The target is the major tail protein.

Target sequence: MKDYTYTIEVKGKTKKKTVLTFFYKGEKFGTRTSTKPPEAFEAYAVVEEPGQAPGILAVGKIKTCEQNTREMNNFYSRTGRQEKAFTILLK

Starting binder: GKKRKLSKKQVKETKKFLKKQLKKLDKLIKEVSDDALNQINMAVIVLVSVMPDYPSPKKGKESKPTKEEIEEVKKAAKALINSDEDLYVPQ

This is the structural model for those sequences.
């Protein structure tokens, strides 16, 4: 399942910010802009529904993305939903 | 378009999930941090799926919501939590 790609850039001269841009099959589906440096970002999480563009669930540390992924999948399971979340490492 | 009515148990789980996200968001409130954005995304993904009038996030939209947008997410979640109405999800 590896149609997910990303870019990460640092923008600005004085007040630097990190911009992550996320793609599915070459199409942009989300961004995150942050004052944290690129090293702070280890993973992101997405939600998929068949036939739909993915959505960004979380961006940050691996543990945060995994926790939010588990919480969302537990919710989907308990409510009989077909959506699925998963964590993707930035590397 | 086809819709499916959630059972009373599934409605209760949806409200419980949204309450949890609002609690986490309240603890993060002083700035629109990356963690706050993650909790907003957790809530918005669910709100979009169960509220037919709730606006979907645009593809490729920059990820930084305004304070007004955050308050609208909180308002919508609170209204759903306090409602006795049935909930429906797409199928």

Everything said here about structure and binding comes from computational prediction; none of it has been measured in an assay.

### G1M/A43L

The first design carries two mutations. G1 lies in the loop at the binder's N-terminus and A43 in its second helix. Neither residue has a steady contact with the target, so both changes add a larger hydrophobic side chain away from the interface.

The G1M/A43L variant is predicted to bind the target better, and both mutations enter the baseline. M1 and L43 still make no steady contact with the target. Elsewhere, two hydrogen bonds disappear: one from the backbone of D34 to the target's R32, and one from Q39 to the target's N68. The contacts therefore do not explain the gain. L43 may help the binder's own packing, but the two mutations are not separated.

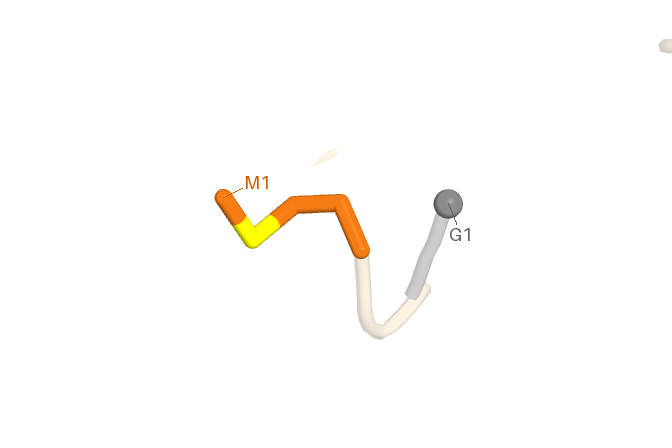
Close-up of G1M, with the old side chain in gray and the new one in orange; no target residue (these would be blue) is close enough to be drawn. In every panel, a dashed line is a polar contact in that particular model; the text counts only contacts that most of the models share.

### D34Q/S49F

Both mutations fall in helix 2. In the baseline, D34 forms salt bridges with the target's R32 and K36, hydrogen-bonds to S34 and packs against F41. S49 makes a hydrogen bond to the target's R81. The design replaces the acid with a neutral amide and the small polar serine with a large aromatic ring.

The D34Q/S49F substitution is predicted to reduce affinity for the target greatly, and the baseline is unchanged. Q34 keeps hydrogen bonds to R32 and S34, adds one to the backbone of T33 and still touches F41, but it has no charge with which to hold R32 and K36. F49 packs on F75 and R81 in place of the hydrogen bond. The lost charge pairing is a likely contributor, though S49F may share the blame.

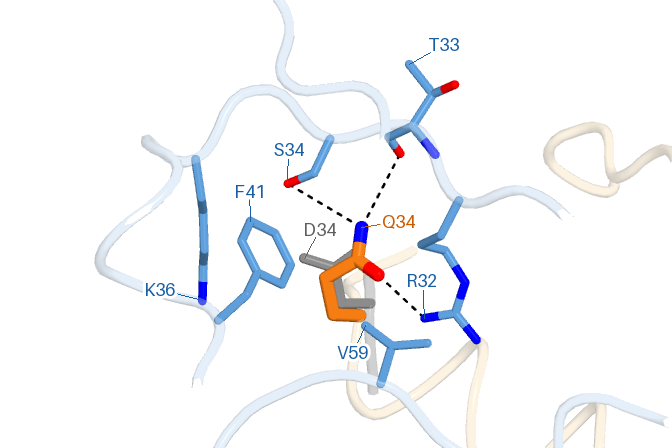
Close-up of D34Q with the target's R32, T33, S34, K36, F41 and V59.

### P90E

P90 sits in the short strand near the binder's C-terminus, where it only grazes the target's E49. The mutation exchanges a rigid, uncharged residue for an acidic one.

The sequence containing P90E is predicted to bind the target more loosely, so P90 stays. E90 has no steady contact with the target. Other contacts go too: the hydrogen bond from R4 to the backbone of G80, and the packing of N41 on L57 and of I45 on V47. A plausible reason is that a second negative charge is unwelcome so near the target's E49.

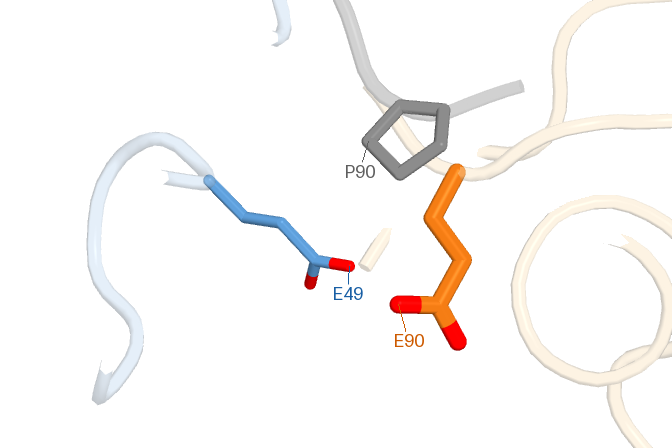
Close-up of P90E with the target's E49.

### Q10E

Q10 is in helix 1. Its side chain hydrogen-bonds to the backbone of the target's T79 and also packs on that residue. The mutation keeps the side chain's approximate size but gives it a negative charge.

The Q10E variant is predicted to bind the target better, and E10 joins the baseline. The packing on T79 remains while the hydrogen bond is no longer seen, so the listed contacts alone would not suggest a gain. One possible reason is longer-range attraction between E10 and the target's basic R78 nearby, although no salt bridge appears in the model.

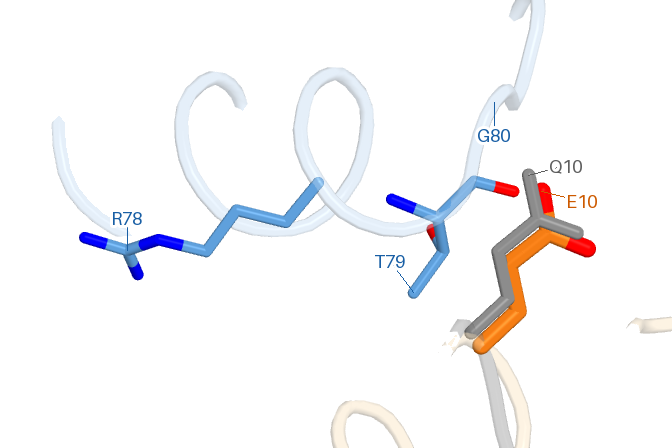
Close-up of Q10E with the target's R78, T79 and G80.

### S63K

S63 lies in the loop after helix 2 and has no steady contact with the target. The mutation puts a long, positively charged side chain in place of a small polar one.

The S63K substitution is predicted to be neutral with respect to affinity for the target, and the baseline keeps S63. K63 makes no steady contact either, which is consistent with a side chain that largely faces solvent.

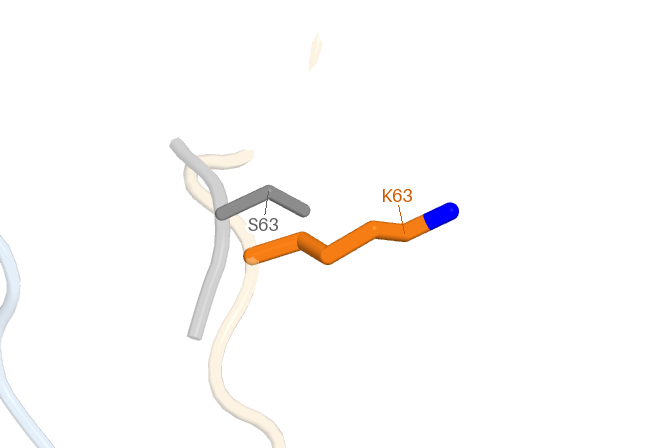
Close-up of S63K; no target residue is close enough to be drawn.

### L6F/L37M

L6, in the loop leading into helix 1, makes only slight contact with the target's T79. L37, in helix 2, packs on the target's R32. Both mutations exchange one hydrophobic residue for another: a bulkier ring at position 6 and a more flexible chain at position 37.

The sequence containing L6F/L37M is predicted to bind the target much more loosely, and neither mutation is kept. M37 still packs on R32, while F6 now brushes R81 instead of T79. Around R81 and G80, the hydrogen bonds made by R4 and S49 are lost, as is the packing of V89 on R81. The larger ring at position 6 may disturb this region, but the two mutations are not tested apart.

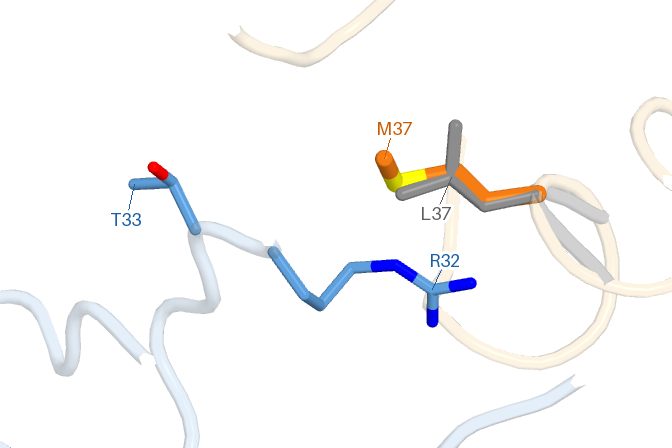
Close-up of L37M with the target's R32 and T33.

### E10I/K20G

Both positions are in helix 1. E10 packs on the target's T79. K20 packs on the target's E71 and forms a salt bridge with it. The design turns the acid into a branched hydrophobic residue and removes the lysine side chain altogether.

The E10I/K20G variant is predicted to bind the target worse, so E10 and K20 remain. I10 still packs on T79, but G20 has no steady contact. R4 loses its hydrogen bonds to the backbones of T79 and G80, and F17 no longer packs on E71. The missing charge pair with E71 is a reasonable suspect, though the change at position 10 cannot be excluded.

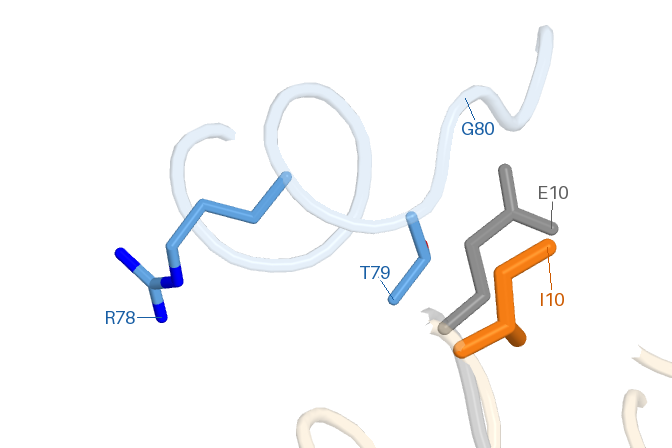
Close-up of E10I with the target's R78, T79 and G80.

### I70V

I70 is in helix 3, away from any steady contact with the target. The mutation shortens a hydrophobic side chain while keeping its branched character.

The I70V substitution is predicted to be neutral with respect to affinity for the target, and I70 is retained. V70 makes no steady contact with the target either, and so mild a change away from the interface gives little reason to expect an effect.

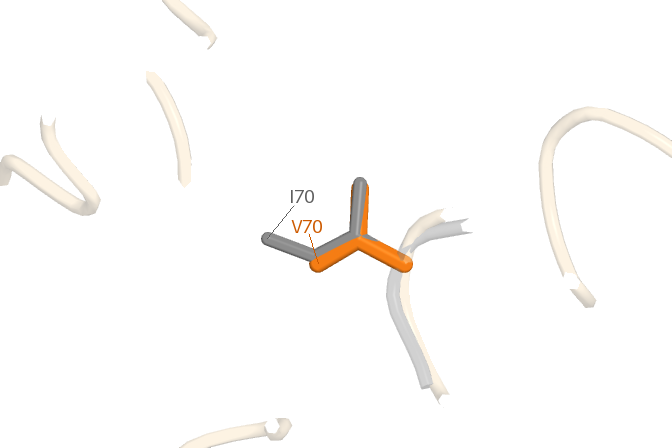
Close-up of I70V; no target residue is close enough to be drawn.

### K59Q/E62Y

These mutations lie in the loop after helix 2. K59 comes lightly against the target's K28, F29 and A53, and E62 packs on the target's T31. The design removes a positive charge at the first position and a negative charge at the second.

The sequence containing K59Q/E62Y is predicted to bind the target more loosely, and the baseline stands. Q59 has only light contact with F29 and G30, and Y62 has no steady contact. N41 gains packing on I56, while the binder's K64 comes close to the target's K17, setting like charges near each other. Losing the acid at position 62 may matter on this lysine-rich edge, but the pair is not separated.

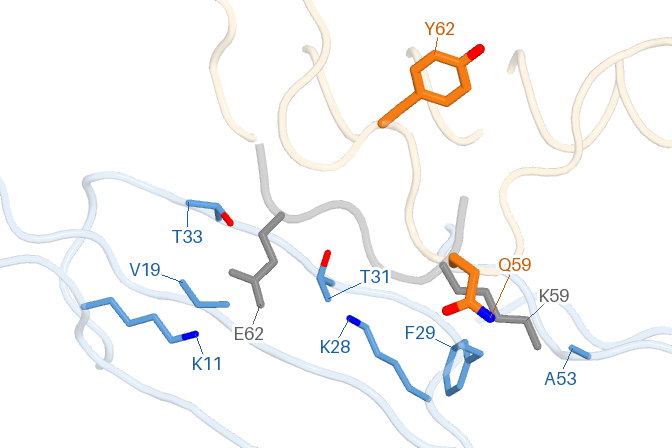
Close-up of K59Q/E62Y with the target's K11, V19, K28, F29, T31, T33 and A53.

### K20Y/I45V

K20, in helix 1, packs on the target's E71 and forms a salt bridge with it. I45, in helix 2, packs on the target's V47 and L57. The design swaps the lysine for an aromatic residue with a hydroxyl group and trims the isoleucine slightly.

The K20Y/I45V variant is predicted to bind the target worse, and both original residues stay. Y20 still packs on E71 and hydrogen-bonds to it, but the salt bridge is gone. V45 keeps its contacts with V47 and L57 and adds M72, while M42 no longer packs on E71. Loss of the positive charge facing E71 is the likelier cause, without being proven.

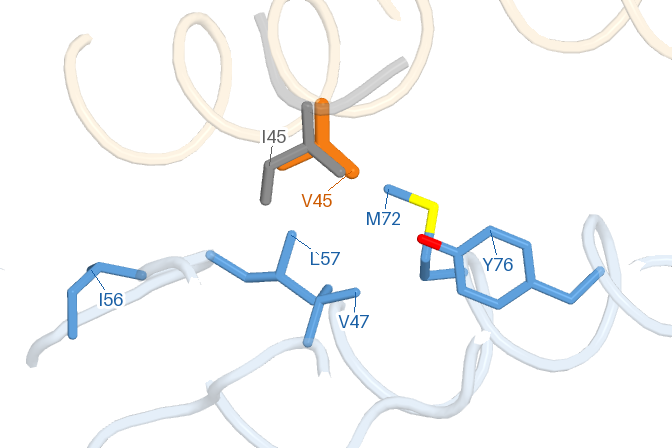
Close-up of I45V with the target's V47, I56, L57, M72 and Y76.

### V46R/P90S

V46, in helix 2, packs on the target's M72 and F75, two hydrophobic residues. P90, in the C-terminal strand, packs on the target's E49. The design places a long, charged side chain at position 46 and a small polar one at position 90.

The V46R/P90S substitution is predicted to reduce affinity for the target greatly, and it is not carried forward. R46 gains a salt bridge with E71 and a hydrogen bond to N68 and keeps its packing on M72, but it loses F75. S90 only skims E49 and Q82. The whole binder shifts: S49 now bonds to Y76, V50 gains contacts with F75 and R81, and D34 loses its contacts with R32, S34 and F41. A charged side chain probably fits poorly in this hydrophobic patch.

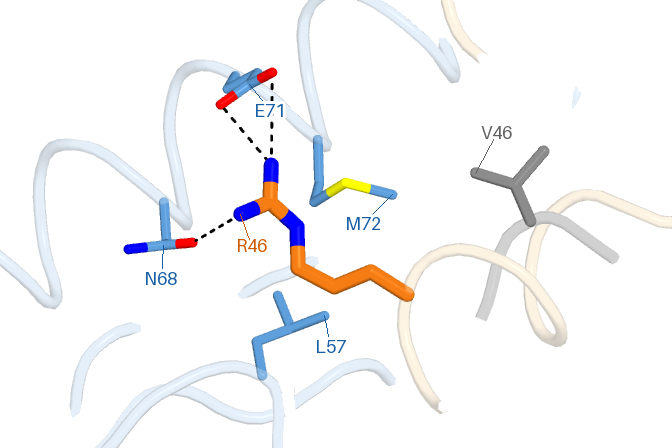
Close-up of V46R with the target's L57, N68, E71 and M72, the old binder laid onto the new pose.

### M1F/V46Y/S49V

M1, in the N-terminal loop, has no steady contact with the target. In helix 2, V46 packs on M72 and F75, and S49 hydrogen-bonds to R81. The design adds aromatic rings at positions 1 and 46 and makes position 49 hydrophobic.

The sequence containing M1F/V46Y/S49V is predicted to bind the target much more loosely, and the baseline does not change. The model does not settle on a reliable placement for the binder, so the new contacts cannot be read. Tyrosine's bulk at position 46 and the loss of a polar group facing R81 are both possible causes.

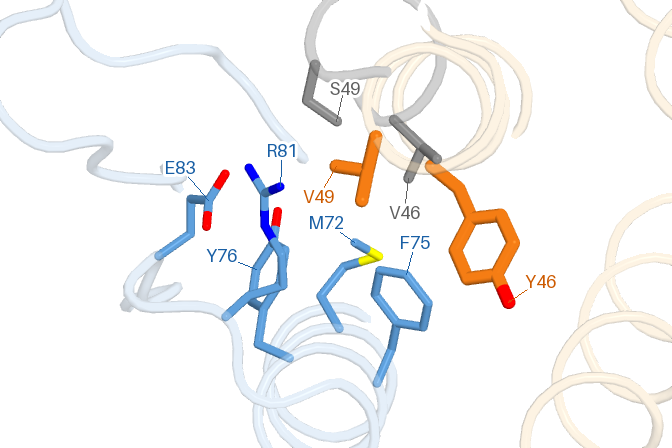
Close-up of V46Y and S49V with the target's M72, F75, Y76, R81 and E83.

### T14L/D34R/G60W

T14, in helix 1, packs on the target's F75. D34, in helix 2, has its salt bridges with R32 and K36, its hydrogen bond to S34 and its packing on F41. G60, in the following loop, lies lightly against K28. The design makes position 14 more hydrophobic, reverses the charge at position 34 and puts a large ring at position 60.

The T14L/D34R/G60W variant is predicted to bind the target far worse, and none of the three mutations is kept. L14 still packs on F75, and W60 merely grazes I56. R34 touches only K36, a residue of the same charge. The contacts of R4 with G80 and of F17 and M42 with E71 also disappear, and the binder's K16 ends up near the target's R78. Charge repulsion at position 34 is the simplest explanation, with the other two mutations as possible contributors.

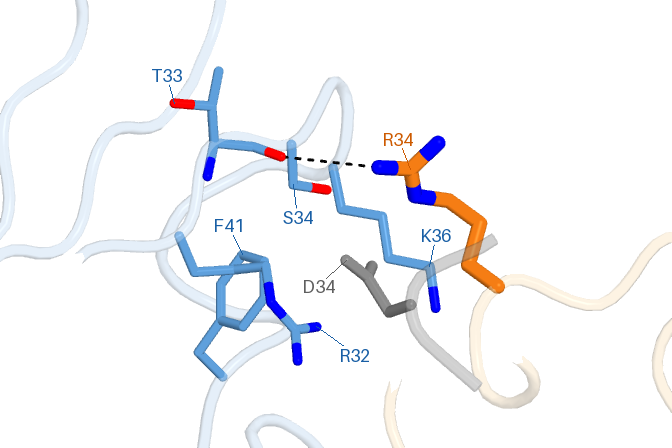
Close-up of D34R with the target's R32, T33, S34, K36 and F41.

### S49D

Here position 49 is changed alone. S49, in helix 2, hydrogen-bonds to the target's R81. Aspartate is still small, but it brings a negative charge towards that arginine.

The S49D substitution is predicted to reduce affinity for the target, and S49 stays. D49 does form a salt bridge with R81 and packs on it, yet it also lies close to the target's E49 and E83. V46 loses its packing on M72. Repulsion from the two glutamates may outweigh the attraction to R81.

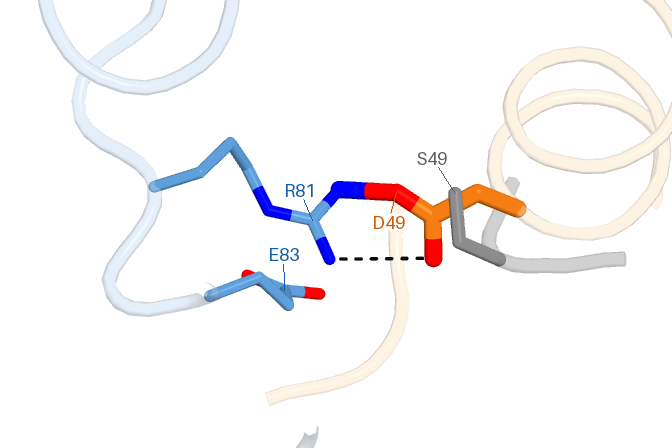
Close-up of S49D with the target's R81 and E83.

### F17Y

F17, in helix 1, packs on the target's E71, M72 and F75. The mutation keeps the aromatic ring and adds a single hydroxyl group.

The sequence containing F17Y is predicted to bind the target much more loosely, so the phenylalanine remains. Y17 still packs on E71 and F75 but loses M72, and M42 no longer packs on E71. The likely reason is that a polar hydroxyl is poorly accommodated beside hydrophobic M72 and F75.

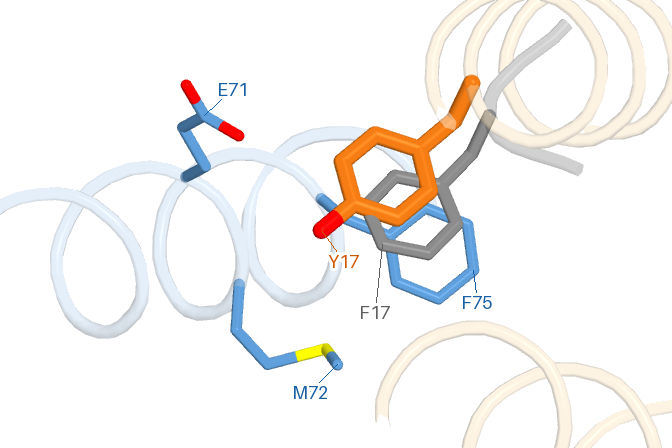
Close-up of F17Y with the target's E71, M72 and F75.

### D34N/E62D

D34, in helix 2, holds R32 and K36 through salt bridges and also contacts S34 and F41. E62, in the loop beyond, packs on T31. The design neutralizes the first acid with little change in size and shortens the second while keeping its charge.

The D34N/E62D variant is predicted to bind the target far worse, and the baseline is kept. N34 hydrogen-bonds to R32 and to the backbone of V59, but both salt bridges and the contacts with S34 and F41 are gone. D62 scarcely reaches T31. The packing of N41 on L57 and the bond from S49 to R81 are lost as well. The missing charge at position 34 probably weighs most, though E62D is not isolated.

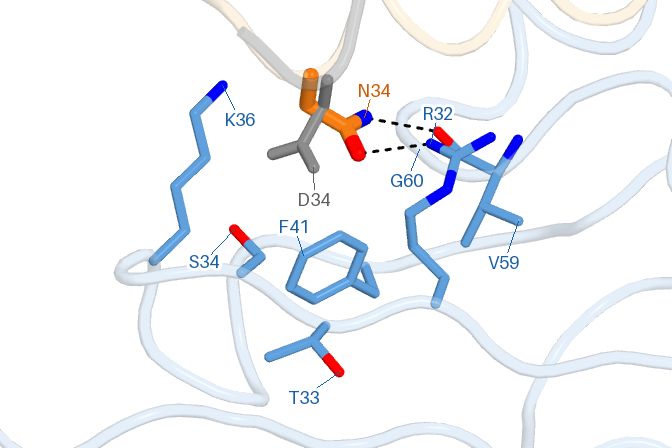
Close-up of D34N with the target's R32, T33, S34, K36, F41, V59 and G60.

### M1G/Y54F

M1 and Y54 both lie in loops, and neither has a steady contact with the target. The first mutation restores the glycine of the starting binder; the second removes a hydroxyl group from an aromatic ring.

The M1G/Y54F substitution is predicted to enhance affinity for the target, and both mutations enter the baseline. G1 and F54 make no steady contact with the target, so the interface does not explain the gain, and the share of each mutation is unknown.

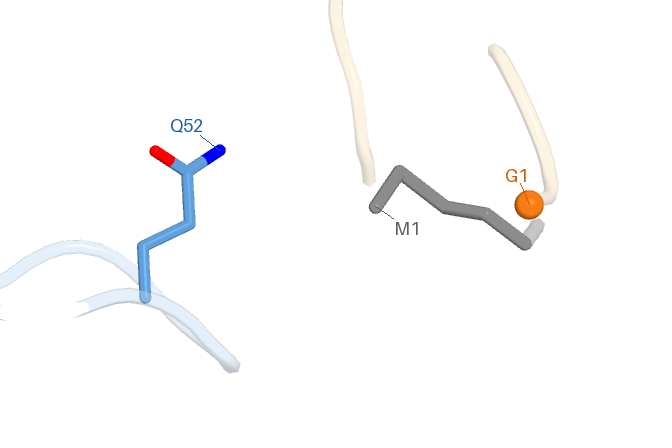
Close-up of M1G with the target's Q52.

### I40M/V48I/S63K

I40 and V48 are in helix 2 and S63 is in the loop after it. None has a steady contact with the target. The design exchanges hydrophobic residues at the first two positions and brings back the lysine at position 63, this time in company.

The sequence containing I40M/V48I/S63K is predicted to bind the target more tightly, and all three mutations are adopted. The new residues still have no steady contact with the target, but the neighbouring K64 now packs on T33. Since S63K alone has no clear predicted effect on an earlier baseline, the helix mutations may contribute through the binder's own packing, but this remains a guess.

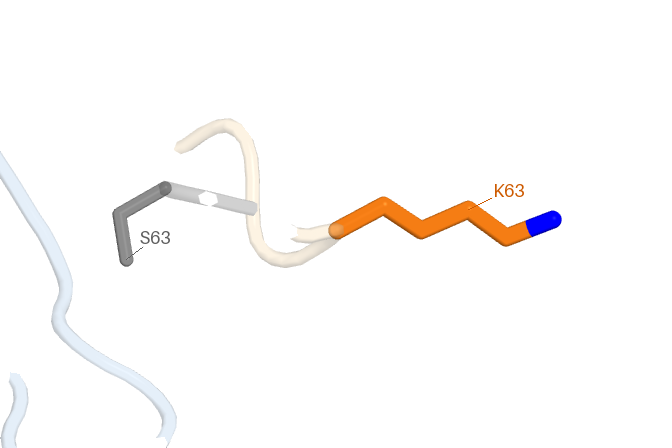
Close-up of S63K, the old binder laid onto the new pose; no target residue is close enough to be drawn.

### The final design and what the target favors

The last baseline is the best design overall. It differs from the starting binder by Q10E, I40M, A43L, V48I, Y54F and S63K, and it is predicted to bind far better.

Final binder: GKKRKLSKKEVKETKKFLKKQLKKLDKLIKEVSDDALNQMNMLVIVLISVMPDFPSPKKGKEKKPTKEEIEEVKKAAKALINSDEDLYVPQ

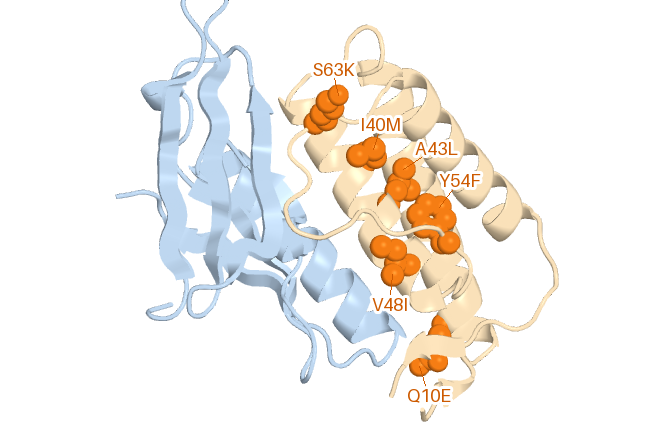
The whole final complex, with the target in pale blue, the binder in pale orange and the side chains that differ from the start shown as orange spheres.

The predictions favor a binder whose two long helices match distinct patches of the target. In helix 1, position 17 calls for a purely hydrophobic aromatic ring against M72 and F75; even tyrosine is predicted to cost much affinity. Position 10 favors glutamate over glutamine. Position 20 seems to need a positive charge facing E71, since glycine and tyrosine both accompany losses, though each comes with another mutation.

In helix 2, position 34 appears to require an acid for R32 and K36. Glutamine, asparagine and arginine all accompany large predicted losses, again never alone. Position 46 seems to suit a compact hydrophobic residue against M72 and F75, rather than arginine or tyrosine, with the same reservation. Position 49 favors a small, uncharged polar residue near R81: aspartate alone is predicted to be worse, and phenylalanine and valine appear only in weaker combinations.

An acid at position 90, near the target's E49, is best avoided. Losing the acid at position 62 may also be costly, but that is less certain. Finally, several predicted gains come with mutations that never touch the target, so residues behind the interface deserve attention even when contacts cannot say why they help.